The target is an Rrf2 family transcriptional regulator from bacteria.

Target sequence: MQVSKTLDYAVRSLSFMASSVDENITIKLVSEKQHIPHSYLAKIMRKLVQRGILSSSSGPDGGYFFKKDPKSISLKEVYEAIEGDLQLVDCMDGDQVCELFKTCNQRTIWDHLQLNTLDFLSKISVKDIATKKFILKLRGEHERGIKN

Starting binder sequence: GPPTDAELRDRFFDIFENNMDEMLVIFDAWLRENGLPDPENDPEVMEAFYEDMFAEWARRVRQ

Predicted complex (target, then binder):
Amino acid sequence: MQVSKTLDYAVRSLSFMASSVDENITIKLVSEKQHIPHSYLAKIMRKLVQRGILSSSSGPDGGYFFKKDPKSISLKEVYEAIEGDLQLVDCMDGDQVCELFKTCNQRTIWDHLQLNTLDFLSKISVKDIATKKFILKLRGEHERGIKN
Amino acid sequence: GPPTDAELRDRFFDIFENNMDEMLVIFDAWLRENGLPDPENDPEVMEAFYEDMFAEWARRVRQ
Repeated sequence: MQVSKTLDYAVRSLSFMASSVDENITIKLVSEKQHIPHSYLAKIMRKLVQRGILSSSSGPDGGYFFKKDPKSISLKEVYEAIEGDLQLVDCMDGDQVCELFKTCNQRTIWDHLQLNTLDFLSKISVKDIATKKFILKLRGEHERGIKN
Repeated sequence: GPPTDAELRDRFFDIFENNMDEMLVIFDAWLRENGLPDPENDPEVMEAFYEDMFAEWARRVRQ
């Protein structure tokens, strides 16, 4: 798995938008504040609208806004919108992609790693990233049983 | 007076953004004409395409 430039820019843009007091945000503002080229960002925003993460409006005051609450938009959802399905090795989803599929002793290991990675990404929201609360979520699970 | 380069760039970006589906179809053709693979992760290729499109549009607007 690799974090592409497209995914990095998508997460930066969504995080910035979730932190903004204004719900309707222009590409020009995101591009300036996040240092993302305008044309490339326009392509990313179209993909996020197409995948149902953002909505857009036209006109002189047009821009982009969240289609649903950023608390409910997981990092898994963003990853899948940008990169498609997570596949750690070619044979993980393949019926016959790998000739050794039925006898591969490694497949169980990679299946578990893939599921754990997807589970982890599903627990982090765009809002968590925007507020840096994902660190507190991870630490809070360790400390939950210490005090009442 | 005549429009500044900055004013033309603002107008073109609005056109580009509002017609993104069509622009991406044109981008695919532009990639083939220039012998380039689909560079989903290379912003510089898309910037080059954008600048080509702007230059052609601006030339027509100035006429």

Every structure and binding outcome here is a computed prediction, with no experimental measurement behind it.

Problem: Is predicted binding impaired by D14Q+M20D+P43W+M46Q?

Solution: Yes, impaired, so the starting sequence remains the working design. Originally, binder M20 rests against target A42 and R46, P43 against target K5 and Y40, and M46 against target S39, Y40 and K43, while D14 only grazes target K28. The variant cannot be placed reliably. Making two nonpolar contacts polar is a plausible cause, but the four edits cannot be separated.

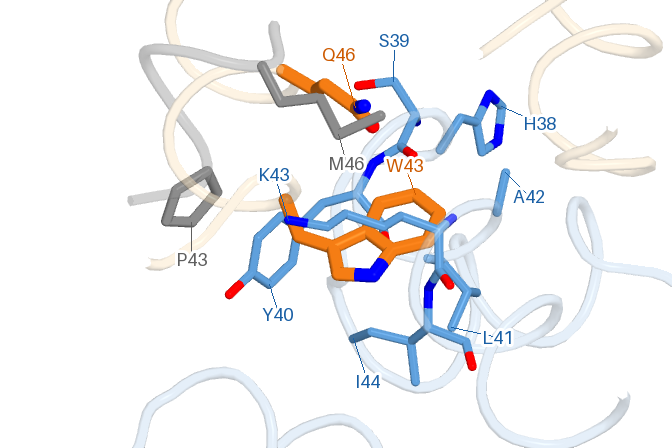
P43W+M46Q is overlaid on the earlier pose near target S39, Y40 and K43, with old side chains gray, new ones orange and target residues blue. Only one of the repeated predictions is pictured each time, with dashes for its possible hydrogen bonds; the description keeps to bonds found in a majority of the models.

Problem: Is the D14R+F16W variant an improvement over the working design in predicted binding?

Solution: Yes, an improvement, and both edits are kept. Binder F16 lay against target S39 and A42. W16 still touches S39 and adds a hydrogen bond to its backbone, using a ring NH that phenylalanine lacks. Binder R14 finds no lasting partner, M20 gains contact with target K43, and E47 loses target P37. The new bond may explain the gain, though neither edit is tested alone.

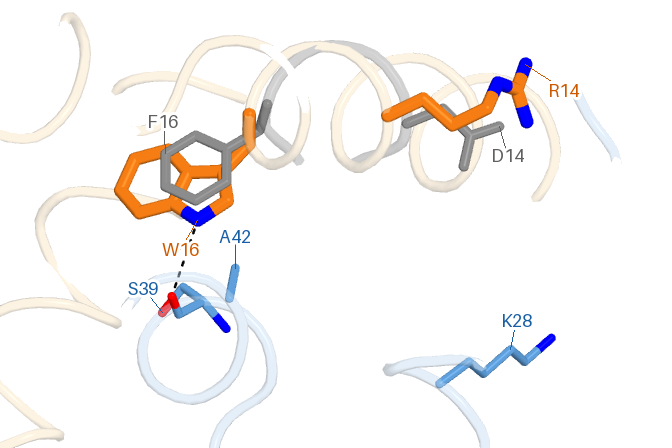
F16W and D14R are shown with target K28, S39 and A42.

Problem: Is E17F+E40L bad news for predicted binding?

Solution: Yes, it suffers badly, and the edits are dropped. Binder E17 in helix 1 touches target I27 and hydrogen-bonds to target Y64, whereas the loop residue E40 only brushes target Y40 and K43. The variant has no dependable placement. Phenylalanine cannot reproduce the bond to Y64, which makes it a suspect without clearing the loop edit.

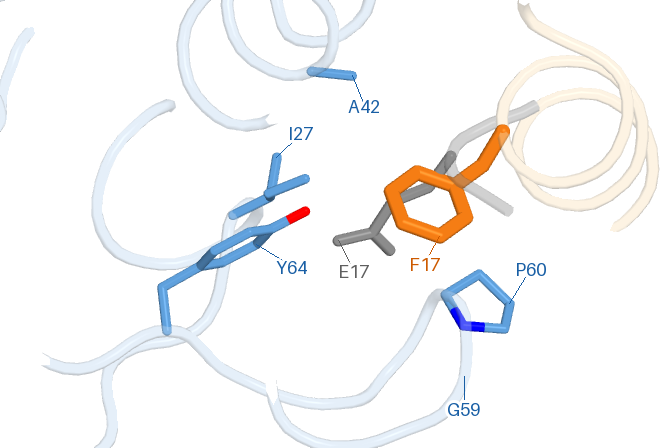
E17F is shown near target I27, A42 and Y64.

Problem: What consequence does W16F+E40R have for predicted binding?

Solution: It becomes much weaker, so the working design stands. No trustworthy pose emerges. Binder position 16 gives up its hydrogen bond donor for the target's S39 backbone, and position 40 turns positive near target K43. Either change could be costly.

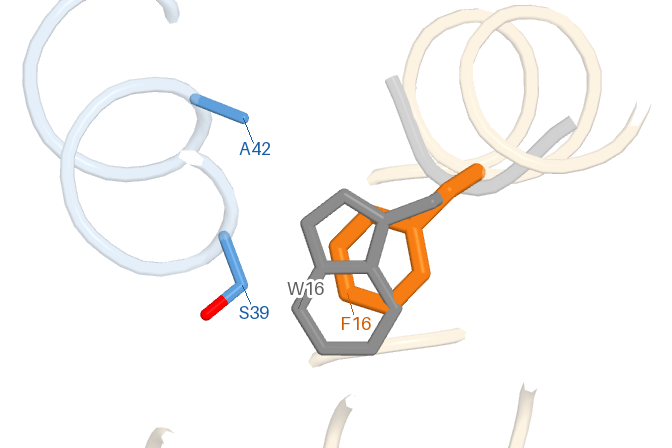
W16F is overlaid on the earlier pose beside target S39 and A42.

Problem: Does N18I+I26L+E33R+A48E impair predicted binding?

Solution: Not at all; it is enhanced, and all four edits carry forward. The first three lie in binder helix 1 and the last in helix 2, and none holds a contact with the target before or after. Elsewhere, binder R14 gains hydrogen bonds to the backbone of target G59 and P60, and N41 gains one to the backbone of target K5. The edits may act indirectly, by adjusting how the helices sit.

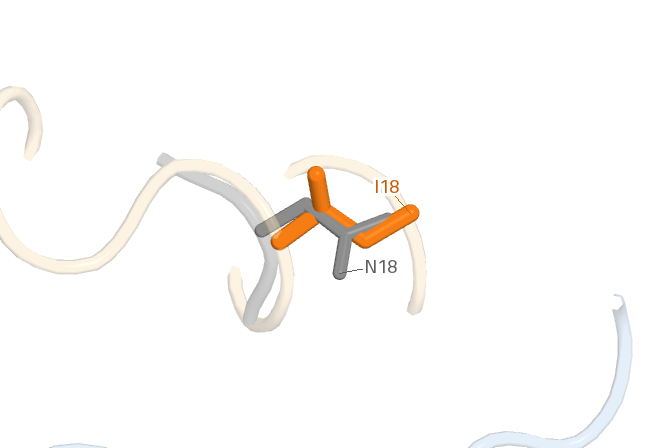
N18I is shown, with no target residue near enough to draw.

Problem: Does N41H+E47R improve on the working design's predicted binding?

Solution: No, it is a long step backward and is discarded. Binder N41 lies against target S4 and K5, bonding to the K5 backbone. E47, in helix 2, now touches target P37 again and hydrogen-bonds to target S39. The variant's position is uncertain, perhaps because a rigid ring and a long positive side chain fit these small polar sites poorly.

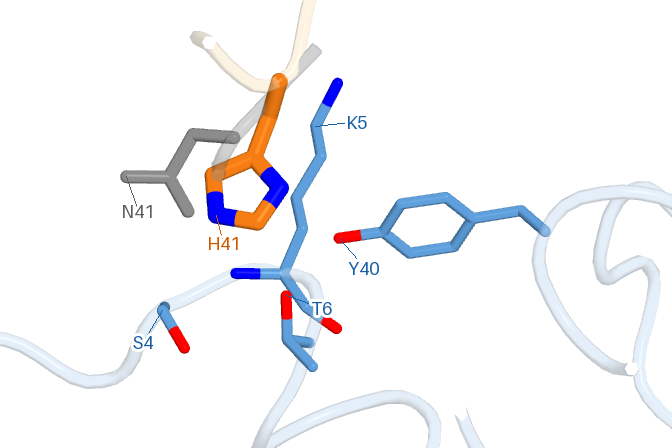
N41H is overlaid on the earlier pose near target S4, K5, T6 and Y40.

Problem: Is R14M+D21W+E40L+N41H bad news for predicted binding?

Solution: Yes, it falls sharply, and nothing is kept. In the working design, binder R14 bonds to the backbone of target G59 and P60, D21 forms a salt bridge with target R46, E40 bonds to target T6 and Y40, and N41 to target K5. The variant does not settle convincingly. Three charged side chains become largely nonpolar at once, so the loss may be shared.

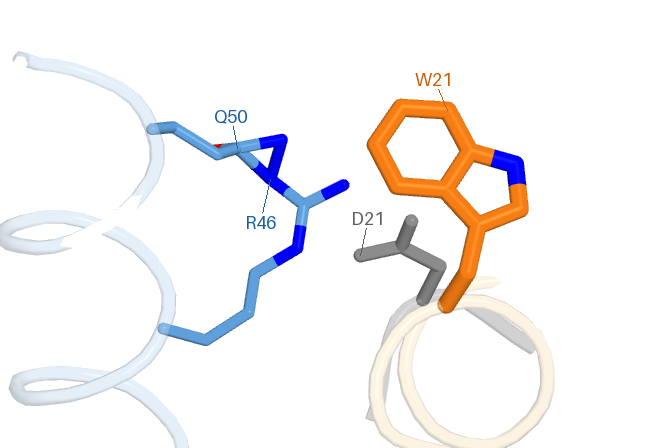
D21W is overlaid on the earlier pose beside target R46 and Q50.

Problem: What does E47D do to predicted binding?

Solution: It becomes much weaker, so E47 stays. Binder D47 keeps the hydrogen bond to target S39 but no longer touches target P37. Binder R14 also loses its bond to target P60, N41 its bond to target K5, and E17 its packing against target Y64; a new salt bridge from binder D10 to target K28 does not compensate. Aspartate is one carbon shorter, so reaching S39 may pull the binder out of alignment.

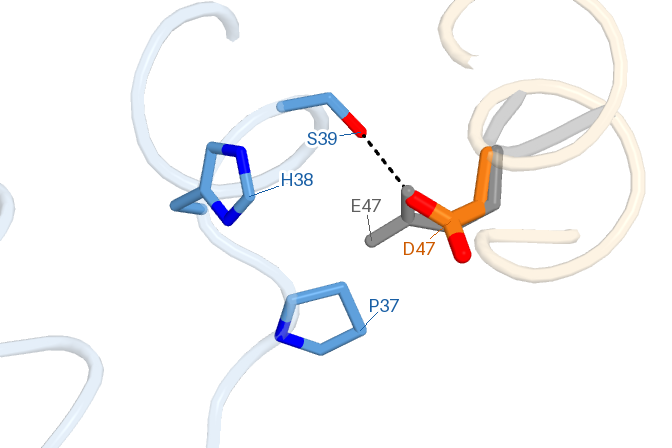
E47D is shown with target P37, H38 and S39.

Problem: Is predicted binding impaired by E47Q?

Solution: No, it is about preserved, and the working design keeps E47. Like glutamate, binder Q47 touches target P37 and hydrogen-bonds to target S39, and binder P43 picks up a contact with P37. Glutamine keeps the length without the charge, while aspartate does the reverse. The comparison suggests that reach matters more than charge here.

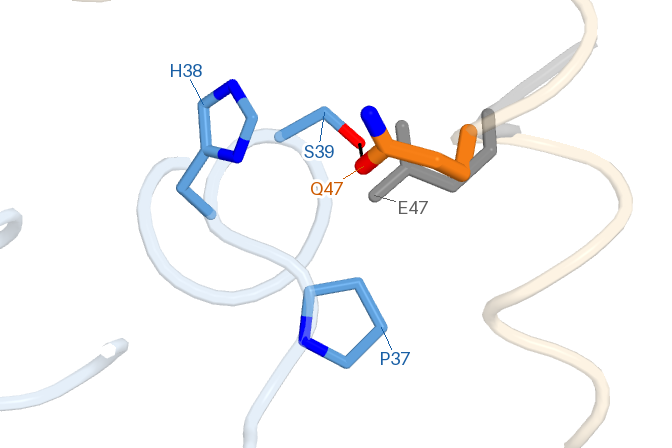
E47Q is shown with target P37, H38 and S39.

Problem: Is the R14G+P43L variant predicted to bind better than the working design?

Solution: No, it is a major step backward and is set aside. Binder R14 bonds to target G59 and P60 and leans on D61, while binder P43 nestles against target K5 and Y40. No reliable complex is modelled. Glycine removes the reach to that target loop and tends to loosen helices, and leucine replaces a compact ring near the start of helix 2. Both could contribute.

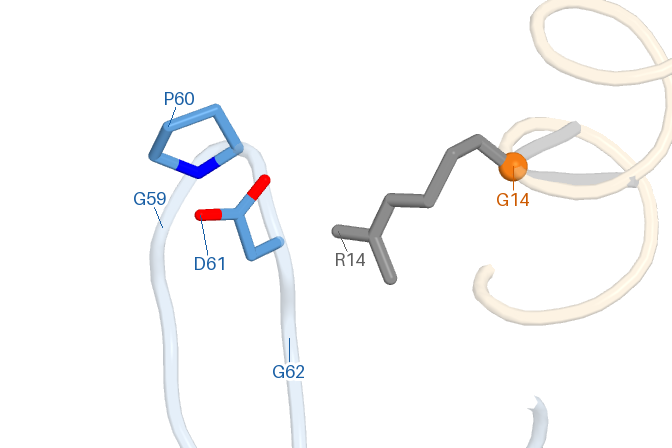
R14G is overlaid on the earlier pose near target G59, P60, D61 and G62.

Problem: Is W16V bad news for predicted binding?

Solution: Yes, it suffers severely, and W16 stays. Binder W16 covers target S39 and bonds to its backbone; with valine, the binder has no credible pose. This single edit shows that the position matters. Valine is smaller, lacks a side-chain donor and suits helices less well, any of which could explain the loss.

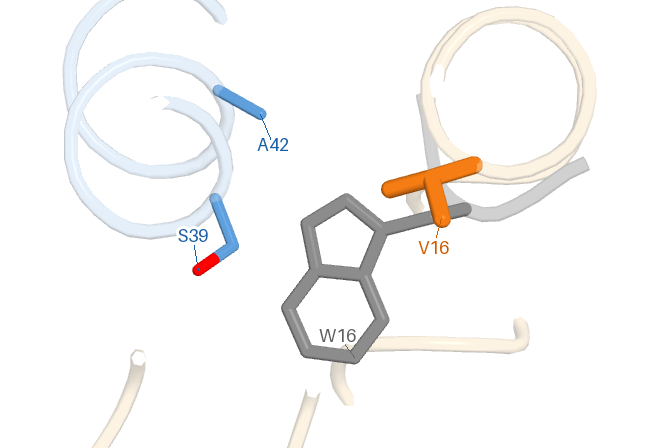
W16V is shown with target S39 and A42.

Problem: What consequence does L24F+E40Y+N41W+M46A have for predicted binding?

Solution: It weakens greatly, and the edits are rejected. Beforehand, binder L24 touches target K43, M46 touches target Y40 and K43, and the loop pair E40 and N41 bonds to target T6, Y40 and K5. The variant's placement is unresolved. Three larger rings may crowd this patch while alanine leaves a gap.

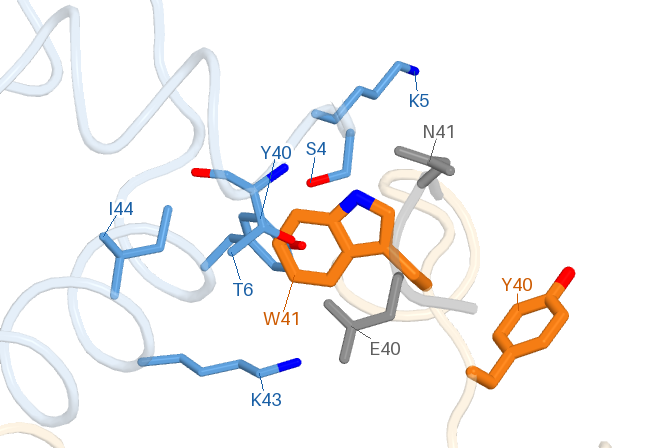
N41W and E40Y are overlaid on the earlier pose near target K5, T6, Y40 and K43.

Problem: Does F13I+N41E+E47H+Y50K impair predicted binding?

Solution: Yes, heavily, so the working design is unchanged. Binder F13 sits against target I27, H38 and A42, and Y50 lies along target H38 and S39, hydrogen-bonding to H38. Binder N41 and E47 bond to target K5 and S39, respectively. The variant cannot be positioned with confidence. Losing both aromatic rings around H38 may hurt, but the other edits cloud that reading.

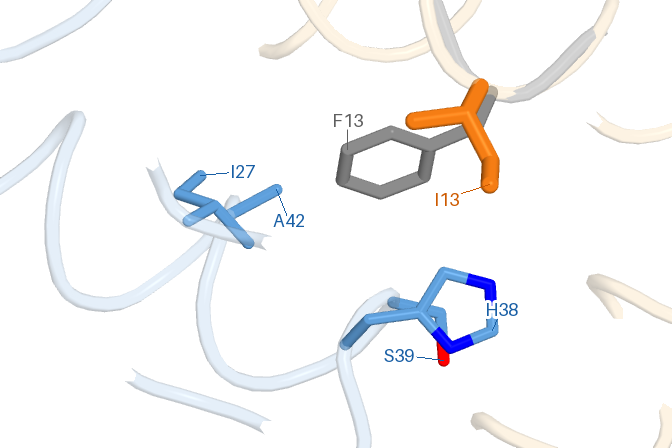
F13I is overlaid on the earlier pose with target I27, H38, S39 and A42.

Problem: Is R14K+E17D+N41F+Y50W an improvement in predicted binding?

Solution: No, it is far behind the working design and is dropped. The original binder residues all make hydrogen bonds: R14 to target G59 and P60, E17 to target Y64, N41 to target K5, and Y50 to target H38. No convincing arrangement is found for the variant. Three edits look conservative, but hydrogen bonds depend on distance and direction, which even similar side chains can miss.

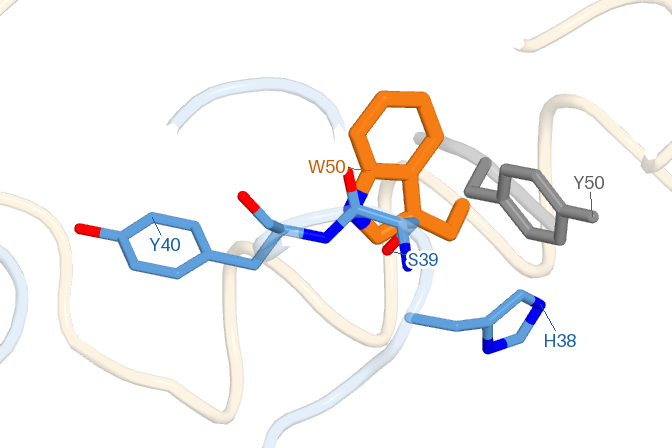
Y50W is overlaid on the earlier pose beside target H38, S39 and Y40.

Problem: Is P39Y bad news for predicted binding?

Solution: No, good news: it rises greatly, and the edit joins the working design. Binder position 39, in the loop between the helices, has no lasting target contact as either residue, but its neighbors change partners. Binder E40's backbone bond moves from target Y40 to K43. Binder N41 leaves target K5, bonding to target Y40 through its own backbone and also to K43, and E47 loses contact with target P37. Proline restricts the backbone, so replacing it may let the loop take a better shape.

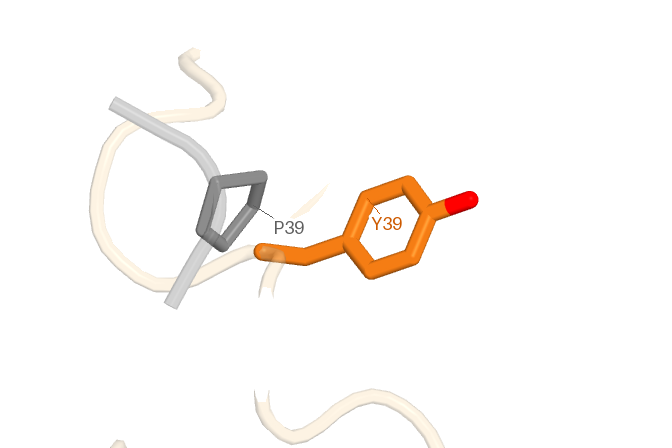
P39Y is shown, with no target residue within drawing range.

Problem: What effect does N41M+E47D have on predicted binding?

Solution: It becomes far weaker, and neither edit is kept. Binder N41 now bonds to target Y40 and K43, and E47 to target S39; the variant has no well-defined pose. Methionine lacks the amide suited to K43, but E47D was already damaging alone, so the cost of N41M is unknown.

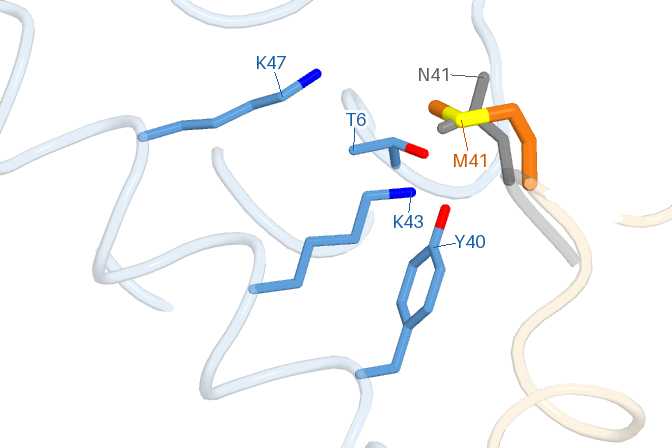
N41M is shown with target T6, Y40, K43 and K47.

Problem: Is predicted binding impaired by W16F+N34R?

Solution: Yes, strongly impaired, so the working design holds. Binder F16 still rests on target S39 but loses the hydrogen bond to its backbone. Binder position 34, in helix 1, stays clear of the target as either residue. The missing bond is the visible explanation, though N34R could act indirectly.

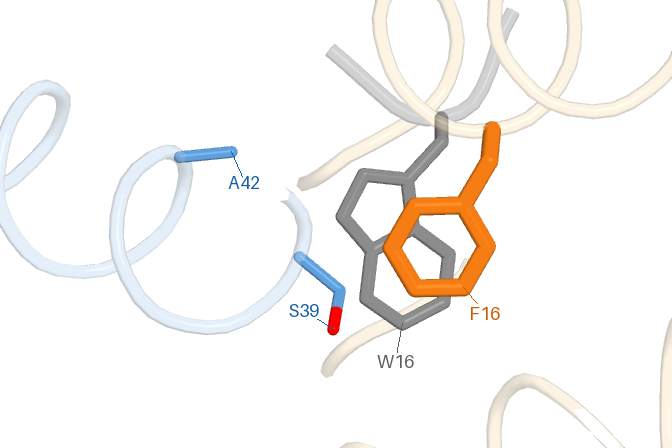
W16F is shown beside target S39 and A42.

Problem: Does R14H+W16F improve predicted binding over the working design?

Solution: No, it is a step backward and is not adopted. Binder R14 bonds to the target's P60 backbone and touches D61, whereas the shorter H14 merely skims target G59. Binder F16 again contacts target S39 without bonding. Every variant that returns to phenylalanine does worse, which supports a role for tryptophan's NH, although a second edit is always present.

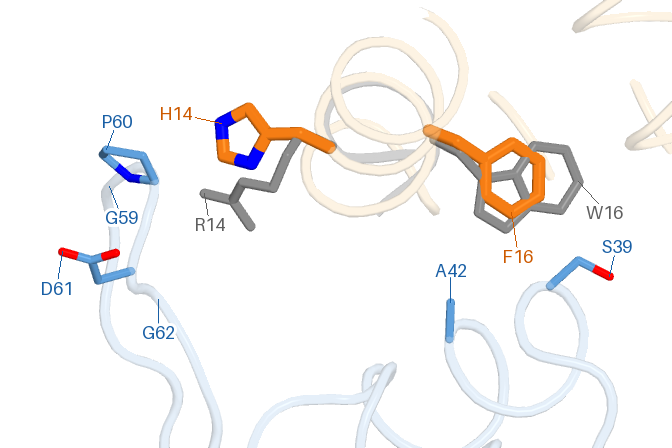
R14H and W16F are shown with target S39, A42, G59, P60 and D61.

Problem: Is W16H+D21Y+M46F+E47H bad news for predicted binding?

Solution: Yes, it drops steeply, and the edits are discarded. Binder W16, M46 and E47 all meet target S39, M46 also touches target Y40 and K43, and D21 pairs with target R46. The variant's pose is too uncertain to read. Reshaping three side chains around S39 while removing a salt bridge may be more than the interface tolerates.

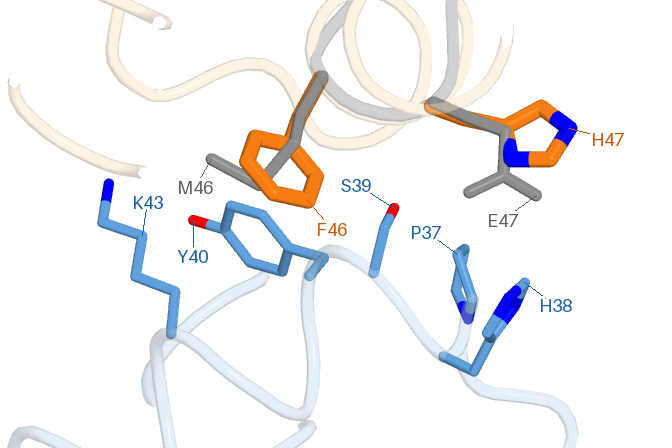
M46F and E47H are overlaid on the earlier pose near target P37, S39, Y40 and K43.

The best design overall comes from step 15 and carries D14R+F16W+N18I+I26L+E33R+P39Y+A48E. It is predicted to bind far better than the start, with a confidently modelled interface.

Final binder sequence: GPPTDAELRDRFFRIWEINMDEMLVLFDAWLRRNGLPDYENDPEVMEEFYEDMFAEWARRVRQ

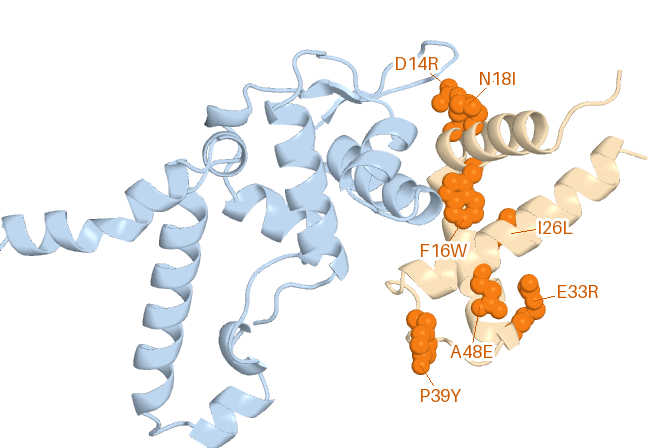
The final complex shows the target in pale blue, the binder in pale orange and side chains changed from the start as orange spheres.

The predictions favor a binder that surrounds the target helix running from H38 to R46. At target S39, they favor tryptophan at binder position 16, bonding to the backbone, and glutamate at 47, where glutamine also serves in the background tested. Nonpolar contact comes from binder F13 against target I27, H38 and A42, and from M20, L24, P43 and M46 along target Y40 to R46.

Polar contacts complete the modelled interface: binder R14 to the target's P60 backbone, E17 to target Y64, D21 to target R46, and Y50 to target H38. Like the nonpolar contacts, these are changed only in combination, if at all, so their individual worth is uncertain. In the binder's loop, the predictions favor tyrosine over proline at 39, with E40 and N41 engaging target K43 and Y40.

The clearest things to avoid are valine at binder position 16 and aspartate at 47. Changing several contact residues at once also fares poorly in the predictions, while two of the gains come from positions that do not hold the target directly.